# Designing a Binder for the Phe149 Patch of an Actinomycete 2',5' RNA Ligase

Phe149 is the one aromatic side chain in the target patch considered here. Around it lie leucines (Leu30, Leu34, Leu141, Leu145) and a good deal of negative charge: Glu29, Asp135, Asp136 and Asp144. A binder for this patch has to deal with greasy and acidic surfaces side by side.

The target is the 2',5' RNA ligase from Actinomycetes, in a sequence that may be one domain of the protein. The binder is a 93-residue minibinder. Every structure and binding outcome below is computed; none has been measured.

Target sequence: MFLPHRSPGQDWLGVLIAIPEPWVTQLTELRLSLGDLQGSRVPAHITILPPTPFPTGERPEVIRHLREVAKHHSPFRVTLKGSDSFRPLSQVAFLSLSEGAAECANLADEVRTGPLDIEQRFPYHPHVTLAQDVDDPALDLALDLGANFEASWLVPGFRLDRVDENGMYSTMALFDFEASSI

Starting binder: EEEEEYKKLKKQIKEIMIELFKGINDDDTKFFKKFLETDENFNFFDFVYIYVPLRRKLKENGGDDEEYKYIIKRLSKLLRKLFKFYFKQEKQQ

Computed backbone of the complex, before any changes:
Amino acid sequence: MFLPHRSPGQDWLGVLIAIPEPWVTQLTELRLSLGDLQGSRVPAHITILPPTPFPTGERPEVIRHLREVAKHHSPFRVTLKGSDSFRPLSQVAFLSLSEGAAECANLADEVRTGPLDIEQRFPYHPHVTLAQDVDDPALDLALDLGANFEASWLVPGFRLDRVDENGMYSTMALFDFEASSI
Amino acid sequence: EEEEEYKKLKKQIKEIMIELFKGINDDDTKFFKKFLETDENFNFFDFVYIYVPLRRKLKENGGDDEEYKYIIKRLSKLLRKLFKFYFKQEKQQ
């Protein structure tokens, strides 16, 4: 797994949407079985903000920001259906969102404001990684299995994780969406 | 009846994998061959775990032969069917 450089006094922070049971276990075990060791470091998820270096002393400001962001969004449905790959650009196979992609993009856009206003060179495309940085036989199987995988649930919120130097995610905070707007 | 189909799929997949491993004569695959031949408690993910190194070894040994391509395509189809049974049995409560 590749992590961007961090300076002393920084942590890697990530923002993600959790996948509920039984799908999180199924997809995480599949990732491990395909030879992608990242499955032992983070459960299957939808990335909102990839691991980003950030000053440790500014964590409370990030948490306050994300709490405010959560107030502006409502629970929304996600449906995972269909698989694709970023080959030949990268060795990644993933599940696409047939429902909830716009809502994930809107959330990601607002997350990247205020203290997390971080320049991004490529468009955001929400997805669930099936396998990353594995060879073609593993990616081929991932795509074949993923083509018939389907899951759907109501997303109640998102979470902030810390990522360590070994790529291990640990949850720092959970943020539930509010049903009403003010 | 569906349990019998699940057991039949596991047996078919196991037999195909054992046959493919017979064509690979190196120490790196010895564990997988013995595991396939002796362990009766395989779950779906055990087959995926074995499939990836099997495919790697076949590719390394010039496994572009049309016969191997056909057998691998059939194996992938059976694994997809087995995955559907596994997913169906693991439905959220």

The starting binder has no predicted placement on the target that can be trusted, so its first contacts are unknown. Each trial changes the best design so far, called the template.

## Trial 1: asparagine in place of Gln92

Gln92 sits near the end of the binder's helix 4. With no reliable placement for the template, its target contacts can't be named. The substitution shortens the side chain but keeps it polar and uncharged.

Does the asparagine variant bind the target less well than the template, by prediction?

Result: No, it is predicted to bind about as well. The template stays as it was. The new complex has no reliable placement either, so contacts can't explain the tie, though the two side chains are chemically close.

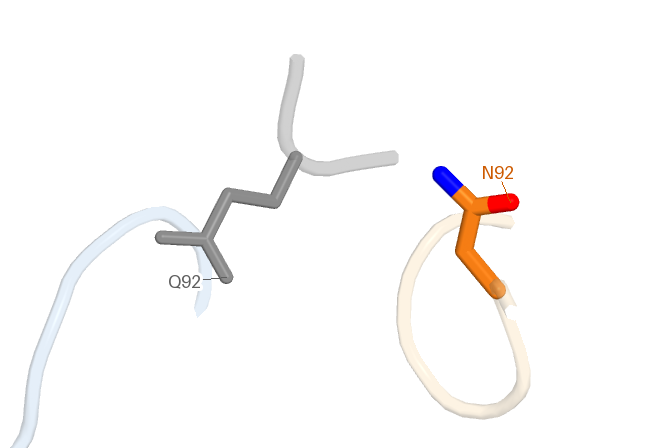
Asparagine (orange) in place of binder Gln92 (gray), with the old binder laid onto the new pose and no target residue close enough to draw. Throughout, dashed lines are the polar contacts of just the one model drawn; the discussion ignores those that don't recur across predictions.

## Trial 2: methionine in place of Phe45

Phe45 is on the binder's helix 3. Its contacts in the template are still uncertain. Methionine is also nonpolar, but it is flexible and lacks the aromatic ring.

Methionine in place of Phe45: keep or toss, on predicted binding?

Result: Toss; predicted binding worsens, and Phe45 stays. The variant's placement is not reliable, so any reason is tentative. Losing the aromatic ring may matter.

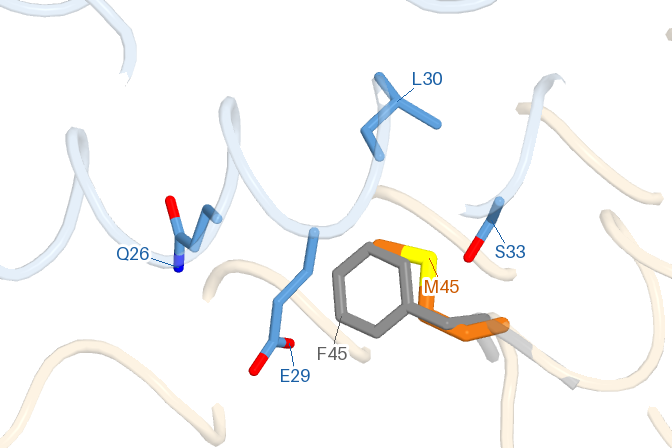
Methionine (orange) in place of binder Phe45 (gray), with target residues Gln26, Glu29, Leu30 and Ser33 in blue.

## Trial 3: aspartate in place of Phe45

The same helix 3 position now gets a small, negatively charged side chain. The template is unchanged, so what Phe45 touches is still unknown.

Give a verdict on aspartate in place of Phe45: is predicted binding tighter, looser or the same?

Result: Looser, by prediction. The template keeps Phe45. No trustworthy pose emerges, but a negative charge is a doubtful replacement for a nonpolar ring on a patch that already holds several acids.

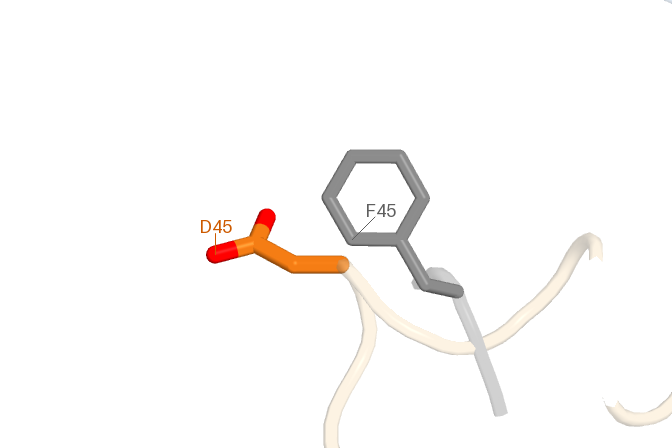
Aspartate (orange) in place of binder Phe45 (gray), with the old binder laid onto the new pose and no target residue close enough to draw.

## Trial 4: arginine in place of Phe45

Arginine brings the opposite charge to position 45, on a long side chain. The contacts of Phe45 remain unresolved in the template.

Does the arginine variant bind less well than the template, by prediction?

Result: Yes, it is predicted to bind less well, and Phe45 stays again. This pose can't be trusted either. Positive charge might be expected to suit an acidic patch, yet it doesn't make up for the lost phenylalanine, which hints that the position favors an aromatic, nonpolar side chain.

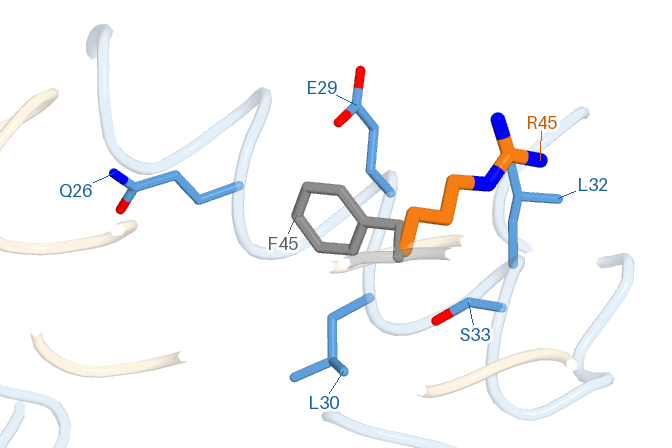
Arginine (orange) in place of binder Phe45 (gray), with target residues Gln26, Glu29, Leu30, Leu32 and Ser33 in blue.

## Trial 5: valine in place of Ser76

Ser76 is on the binder's helix 4. Its target contacts are unknown in the template. The substitution trades a small polar side chain for a bulkier nonpolar one.

Valine in place of Ser76: keep or toss, on predicted binding?

Result: Keep; predicted binding improves greatly, and this variant becomes the template. Val76 now rests against the target's Asp144. Its extra nonpolar bulk probably fills space that serine would leave open.

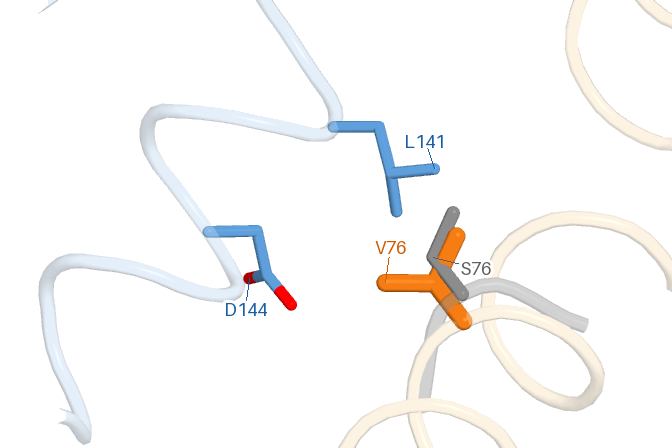
Valine (orange) in place of binder Ser76 (gray), with target residues Leu141 and Asp144 in blue.

## Trial 6: lysine in place of Arg80

One turn along helix 4 from Val76, the binder's Arg80 forms a salt bridge with the target's Asp144. Lysine keeps the positive charge on a different end group.

Give a verdict on lysine in place of Arg80: is predicted binding tighter, looser or the same?

Result: Tighter, by prediction, and the lysine variant is the new template. Lys80 lies against Asp144, though the salt bridge is no longer seen. Elsewhere, the binder's Val48 now meets the target's Leu30, and its Tyr86 meets Gln26. Those added contacts may contribute; the change at position 80 alone doesn't explain the gain.

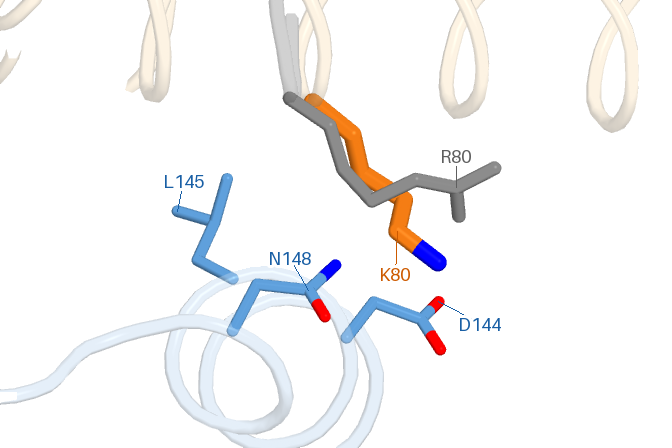
Lysine (orange) in place of binder Arg80 (gray), with target residues Asp144, Leu145 and Asn148 in blue.

## Trial 7: proline in place of Asn25

Asn25 lies in a binder loop and has no lasting contact with the target. Proline is more rigid and gives up asparagine's polar side chain.

Does the proline variant bind less well than the template, by prediction?

Result: No, predicted binding is about the same, and the template keeps Asn25. Pro25 makes no steady target contact either, which fits a position away from the interface.

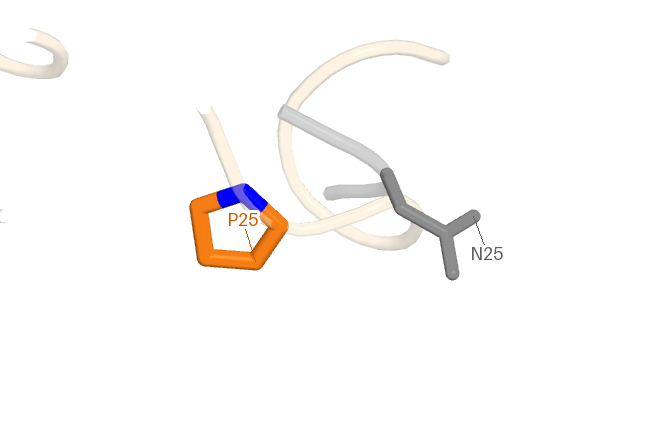
Proline (orange) in place of binder Asn25 (gray), with no target residue close enough to draw.

## Trial 8: arginine in place of Lys80, leucine in place of Glu90, histidine in place of Gln92

All three positions are on helix 4. In the template, Lys80 lies against the target's Asp144, Glu90 only brushes Pro22, and Gln92 only brushes Trp23.

These three substitutions together: keep or toss, on predicted binding?

Result: Toss; predicted binding worsens, and the template is unchanged. Arg80 regains the salt bridge with Asp144, Leu90 presses on Gln26, and His92 reaches Glu150. On paper these are richer contacts, so they don't explain the loss, and the trial can't say which substitution is responsible.

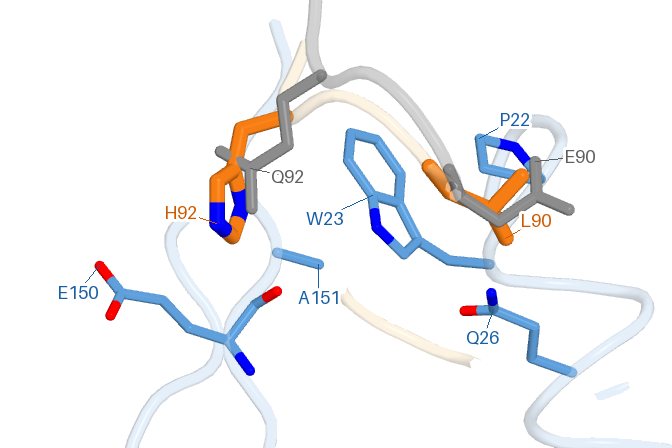
Leucine in place of binder Glu90 and histidine in place of binder Gln92 (new orange, old gray), with target residues Pro22, Trp23, Gln26, Glu150 and Ala151 in blue.

## Trial 9: leucine in place of Arg55, glutamate in place of Arg56, lysine in place of Glu90

On helix 3, the binder's Arg55 lies along the target's Pro137, and Arg56 forms a salt bridge with Asp135. On helix 4, Glu90 lightly touches Pro22. The set removes two positive charges from helix 3 and adds a negative one there, while position 90 turns positive.

Give a verdict on the trio: is predicted binding tighter, looser or the same?

Result: Much looser, by prediction. The template stands. The variant no longer has a placement to trust. A likely contributor is glutamate at position 56, where a negative charge would face the target's acidic Asp135, but the three effects can't be separated.

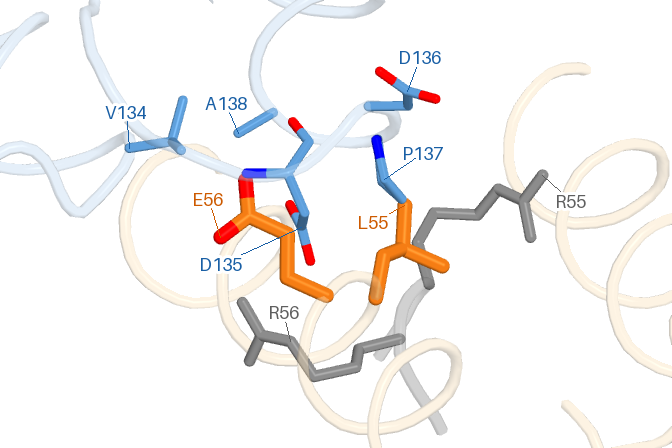
Leucine in place of binder Arg55 and glutamate in place of binder Arg56 (new orange, old gray), laid onto the earlier design's pose, with target residues Val134, Asp135, Asp136, Pro137 and Ala138 in blue.

## Trial 10: leucine in place of Phe87

Phe87, on helix 4, packs against the target's Gln26 and Phe149. Leucine is smaller and has no ring, but it is still nonpolar.

Does the leucine variant bind less well than the template, by prediction?

Result: No, it is predicted to bind better, and it becomes the template. Leu87 keeps both partners, while Val48 loses its contact with Leu30. The contacts therefore don't account for the gain; perhaps the smaller side chain fits more easily beside Phe149.

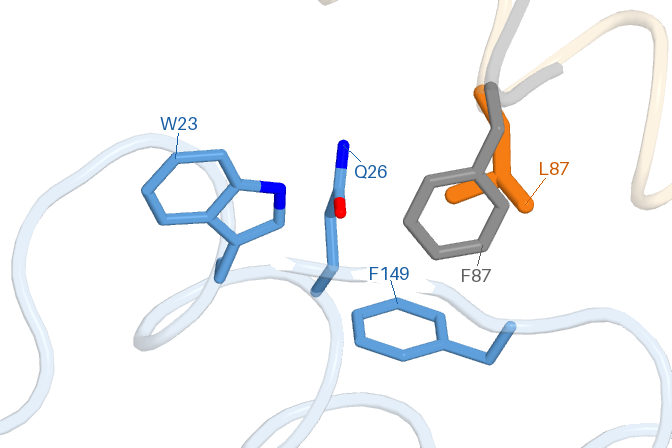
Leucine (orange) in place of binder Phe87 (gray), with target residues Trp23, Gln26 and Phe149 in blue.

## Trial 11: methionine in place of Leu79

Leu79 is on helix 4, at the edge of contact with the target's Leu141 and Leu145. Methionine is nonpolar too, but more flexible.

Methionine in place of Leu79: keep or toss, on predicted binding?

Result: Either; predicted binding is about the same, and the template keeps Leu79. Met79 makes the same light contacts, as might be expected when one nonpolar side chain replaces another of similar size.

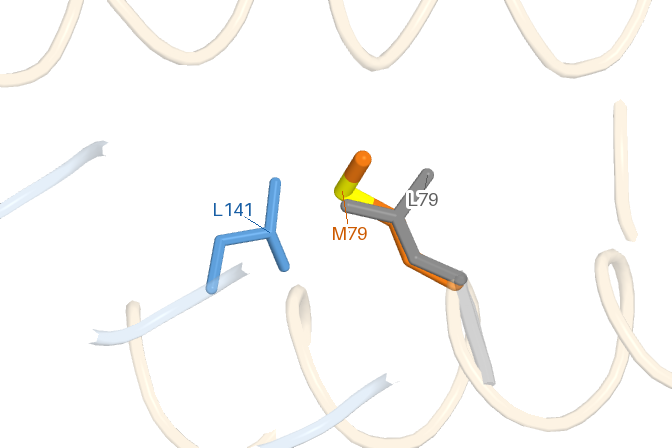
Methionine (orange) in place of binder Leu79 (gray), with target residue Leu141 in blue.

## Trial 12: glutamate in place of Leu79

At the same position, beside the same two target leucines, the side chain now becomes negatively charged.

Give a verdict on glutamate in place of Leu79: is predicted binding tighter, looser or the same?

Result: Much looser, by prediction. Leu79 stays in the template. The reliable placement is lost. A charged group is poorly suited to nonpolar surroundings, which may be why glutamate fails here while methionine is tolerated.

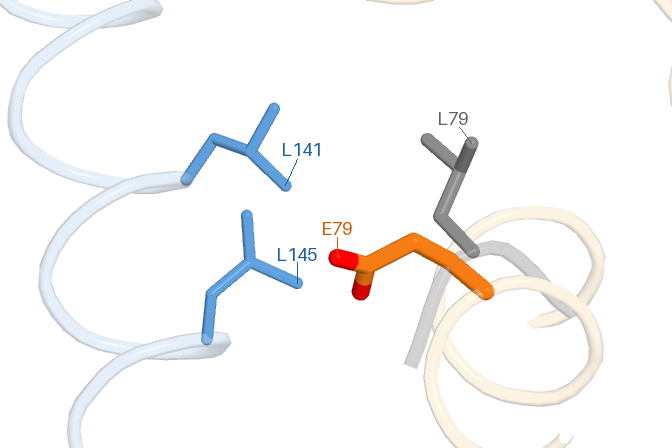
Glutamate (orange) in place of binder Leu79 (gray), laid onto the earlier design's pose, with target residues Leu141 and Leu145 in blue.

## Trial 13: asparagine in place of Tyr49

Tyr49, on helix 3, makes only a glancing contact with the target's Ser33. Asparagine is much smaller and has no ring.

Does the asparagine variant bind less well than the template, by prediction?

Result: No, it is predicted to bind about as well, and the template keeps Tyr49. Asn49 has the same faint contact with Ser33, so the tyrosine ring probably adds little here.

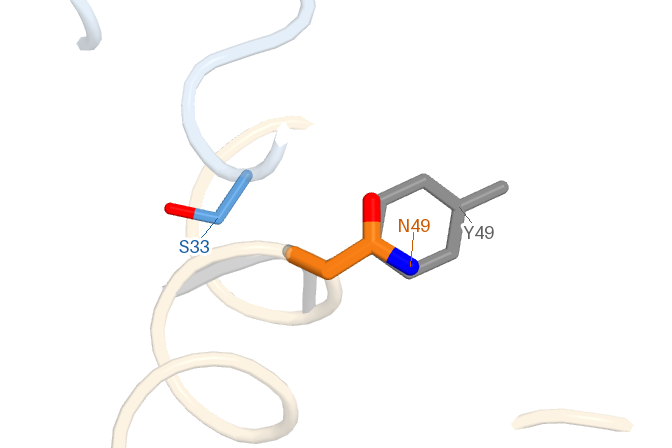
Asparagine (orange) in place of binder Tyr49 (gray), with target residue Ser33 in blue.

## Trial 14: methionine in place of Ile50

Ile50 is also on helix 3, but it has no steady contact with the target. The substitution exchanges a branched nonpolar side chain for a flexible one.

Methionine in place of Ile50: keep or toss, on predicted binding?

Result: Either; predicted binding is about the same, and Ile50 remains in the template. Met50 also stays clear of the target, so little direct effect would be expected.

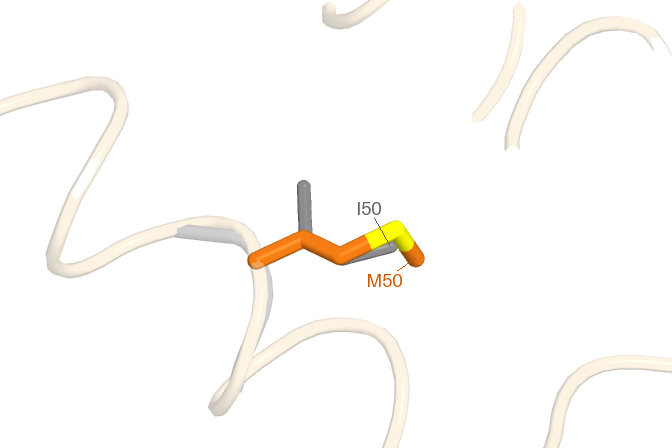
Methionine (orange) in place of binder Ile50 (gray), with no target residue close enough to draw.

## Trial 15: leucine in place of Phe45, methionine in place of Tyr51, isoleucine in place of Val76

The template's contacts at position 45 are now clear: Phe45 packs against the target's Glu29, Leu30 and Ser33. Also on helix 3, Tyr51 meets Leu141. On helix 4, Val76 meets Asp144.

Give a verdict on the trio: is predicted binding tighter, looser or the same?

Result: Looser, by prediction, and the template is kept. Leu45 loses Leu30 but holds Glu29 and Ser33; Met51 and Ile76 keep their partners. Val48 trades Leu141 for Leu30, Arg55 gains a salt bridge with Asp144, and Tyr86 gains a hydrogen bond to Glu29. The smaller side chain at position 45 may be part of the loss, but the trio hides each share.

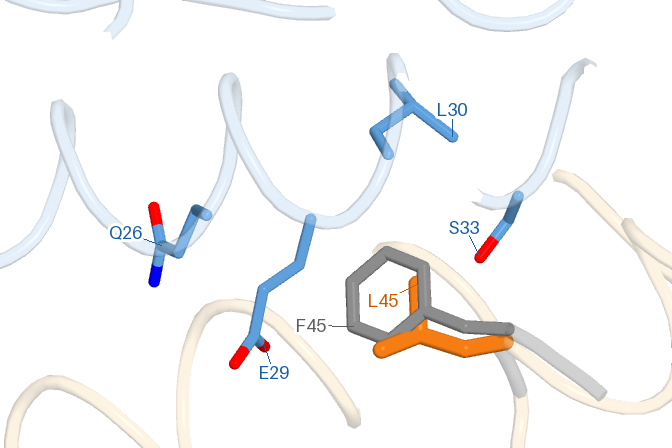
Leucine (orange) in place of binder Phe45 (gray), with target residues Gln26, Glu29, Leu30 and Ser33 in blue.

## Trial 16: proline in place of Asn25, threonine in place of Arg56, threonine in place of Glu90

Asn25 still has no steady target contact. Arg56 holds its salt bridge with the target's Asp135, and Glu90 now packs against Gln26. Both threonines are smaller than the residues they replace, and uncharged.

Does this triple variant bind less well than the template, by prediction?

Result: No, it is predicted to bind better, and it becomes the template. Pro25 remains off the target, Thr56 only skims Asp135 and Pro137, and Thr90 forms a hydrogen bond to Gln26. That bond may help offset the lost salt bridge, but the gain belongs to the set, not to any one member.

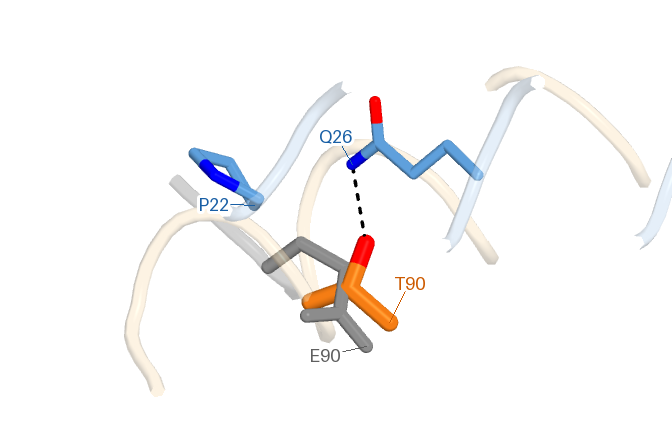
Threonine (orange) in place of binder Glu90 (gray), with target residues Pro22 and Gln26 in blue.

## Trial 17: arginine in place of Lys69

Lys69 is on helix 4, with no steady target contact. Arginine keeps the positive charge.

Arginine in place of Lys69: keep or toss, on predicted binding?

Result: Either; predicted binding is about the same, and the template keeps Lys69. Arg69 has no steady target contact either, and the charge is unchanged, so a tie is unsurprising.

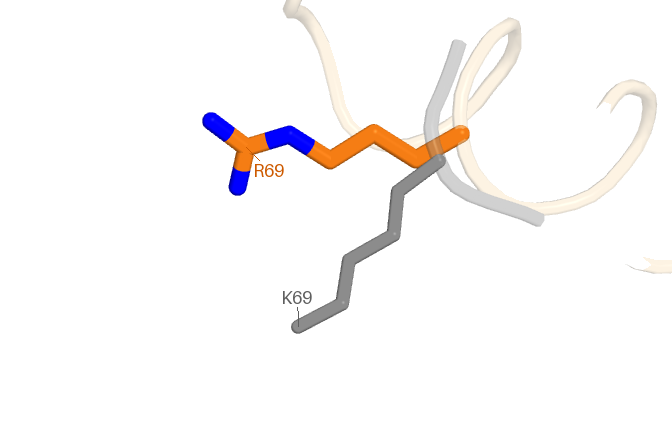
Arginine (orange) in place of binder Lys69 (gray), with no target residue close enough to draw.

## The best design

The best design is the triple variant from Trial 16. It also carries Val76, Lys80 and Leu87 from earlier trials. It is predicted to bind far better than the starting binder, and its modelled placement is now confident.

Final binder: EEEEEYKKLKKQIKEIMIELFKGIPDDDTKFFKKFLETDENFNFFDFVYIYVPLRTKLKENGGDDEEYKYIIKRLVKLLKKLFKFYLKQTKQQ

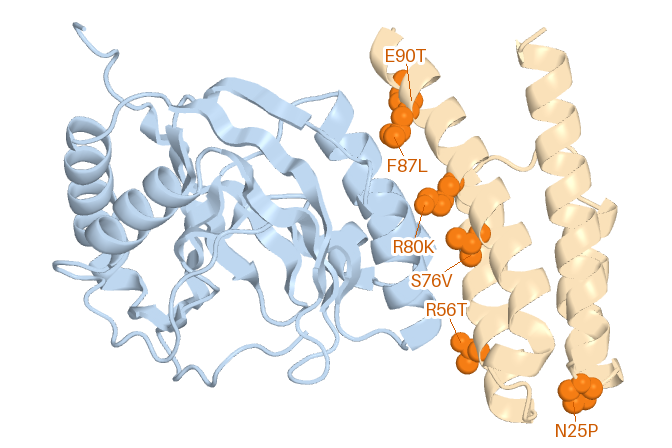
The whole final complex, with the target in pale blue, the binder in pale orange, and the side chains that differ from the start as orange spheres.

## What this target wants from a binder

The predictions favor two binder helices that cover the patch with nonpolar side chains and place positive charge near its acids. On helix 3, Phe45 packs against the target's Glu29, Leu30 and Ser33. Methionine, aspartate and arginine each do worse there, and leucine appears in a losing trio, so phenylalanine is the safest choice. Val48, Tyr51 and Val52 extend the nonpolar surface over Leu34, Ala138 and Leu141, while Phe44 covers Leu145.

On helix 4, position 76 favors nonpolar bulk: valine far outranks serine. Position 79 accepts leucine or methionine but not glutamate. Phe83 and Leu87 meet Phe149, and at position 87 leucine is predicted to do better than phenylalanine.

For charge, Lys80 sits by Asp144 and Lys59 forms a salt bridge with Asp136. A salt bridge is no guarantee of a gain, though: lysine outranks arginine at position 80 even though the arginine makes one. Position 56 gives up its salt bridge in a winning set, so arginine isn't essential there, while glutamate belongs to a badly losing one. At position 90, threonine's hydrogen bond to Gln26 is promising but not proven on its own.

The predictions advise against negative charge beside the target's leucines, and suggest caution with it near the acids. They also show that more contacts need not mean better predicted binding. Positions 25, 50 and 69, which don't steadily touch the target, offer little direct leverage.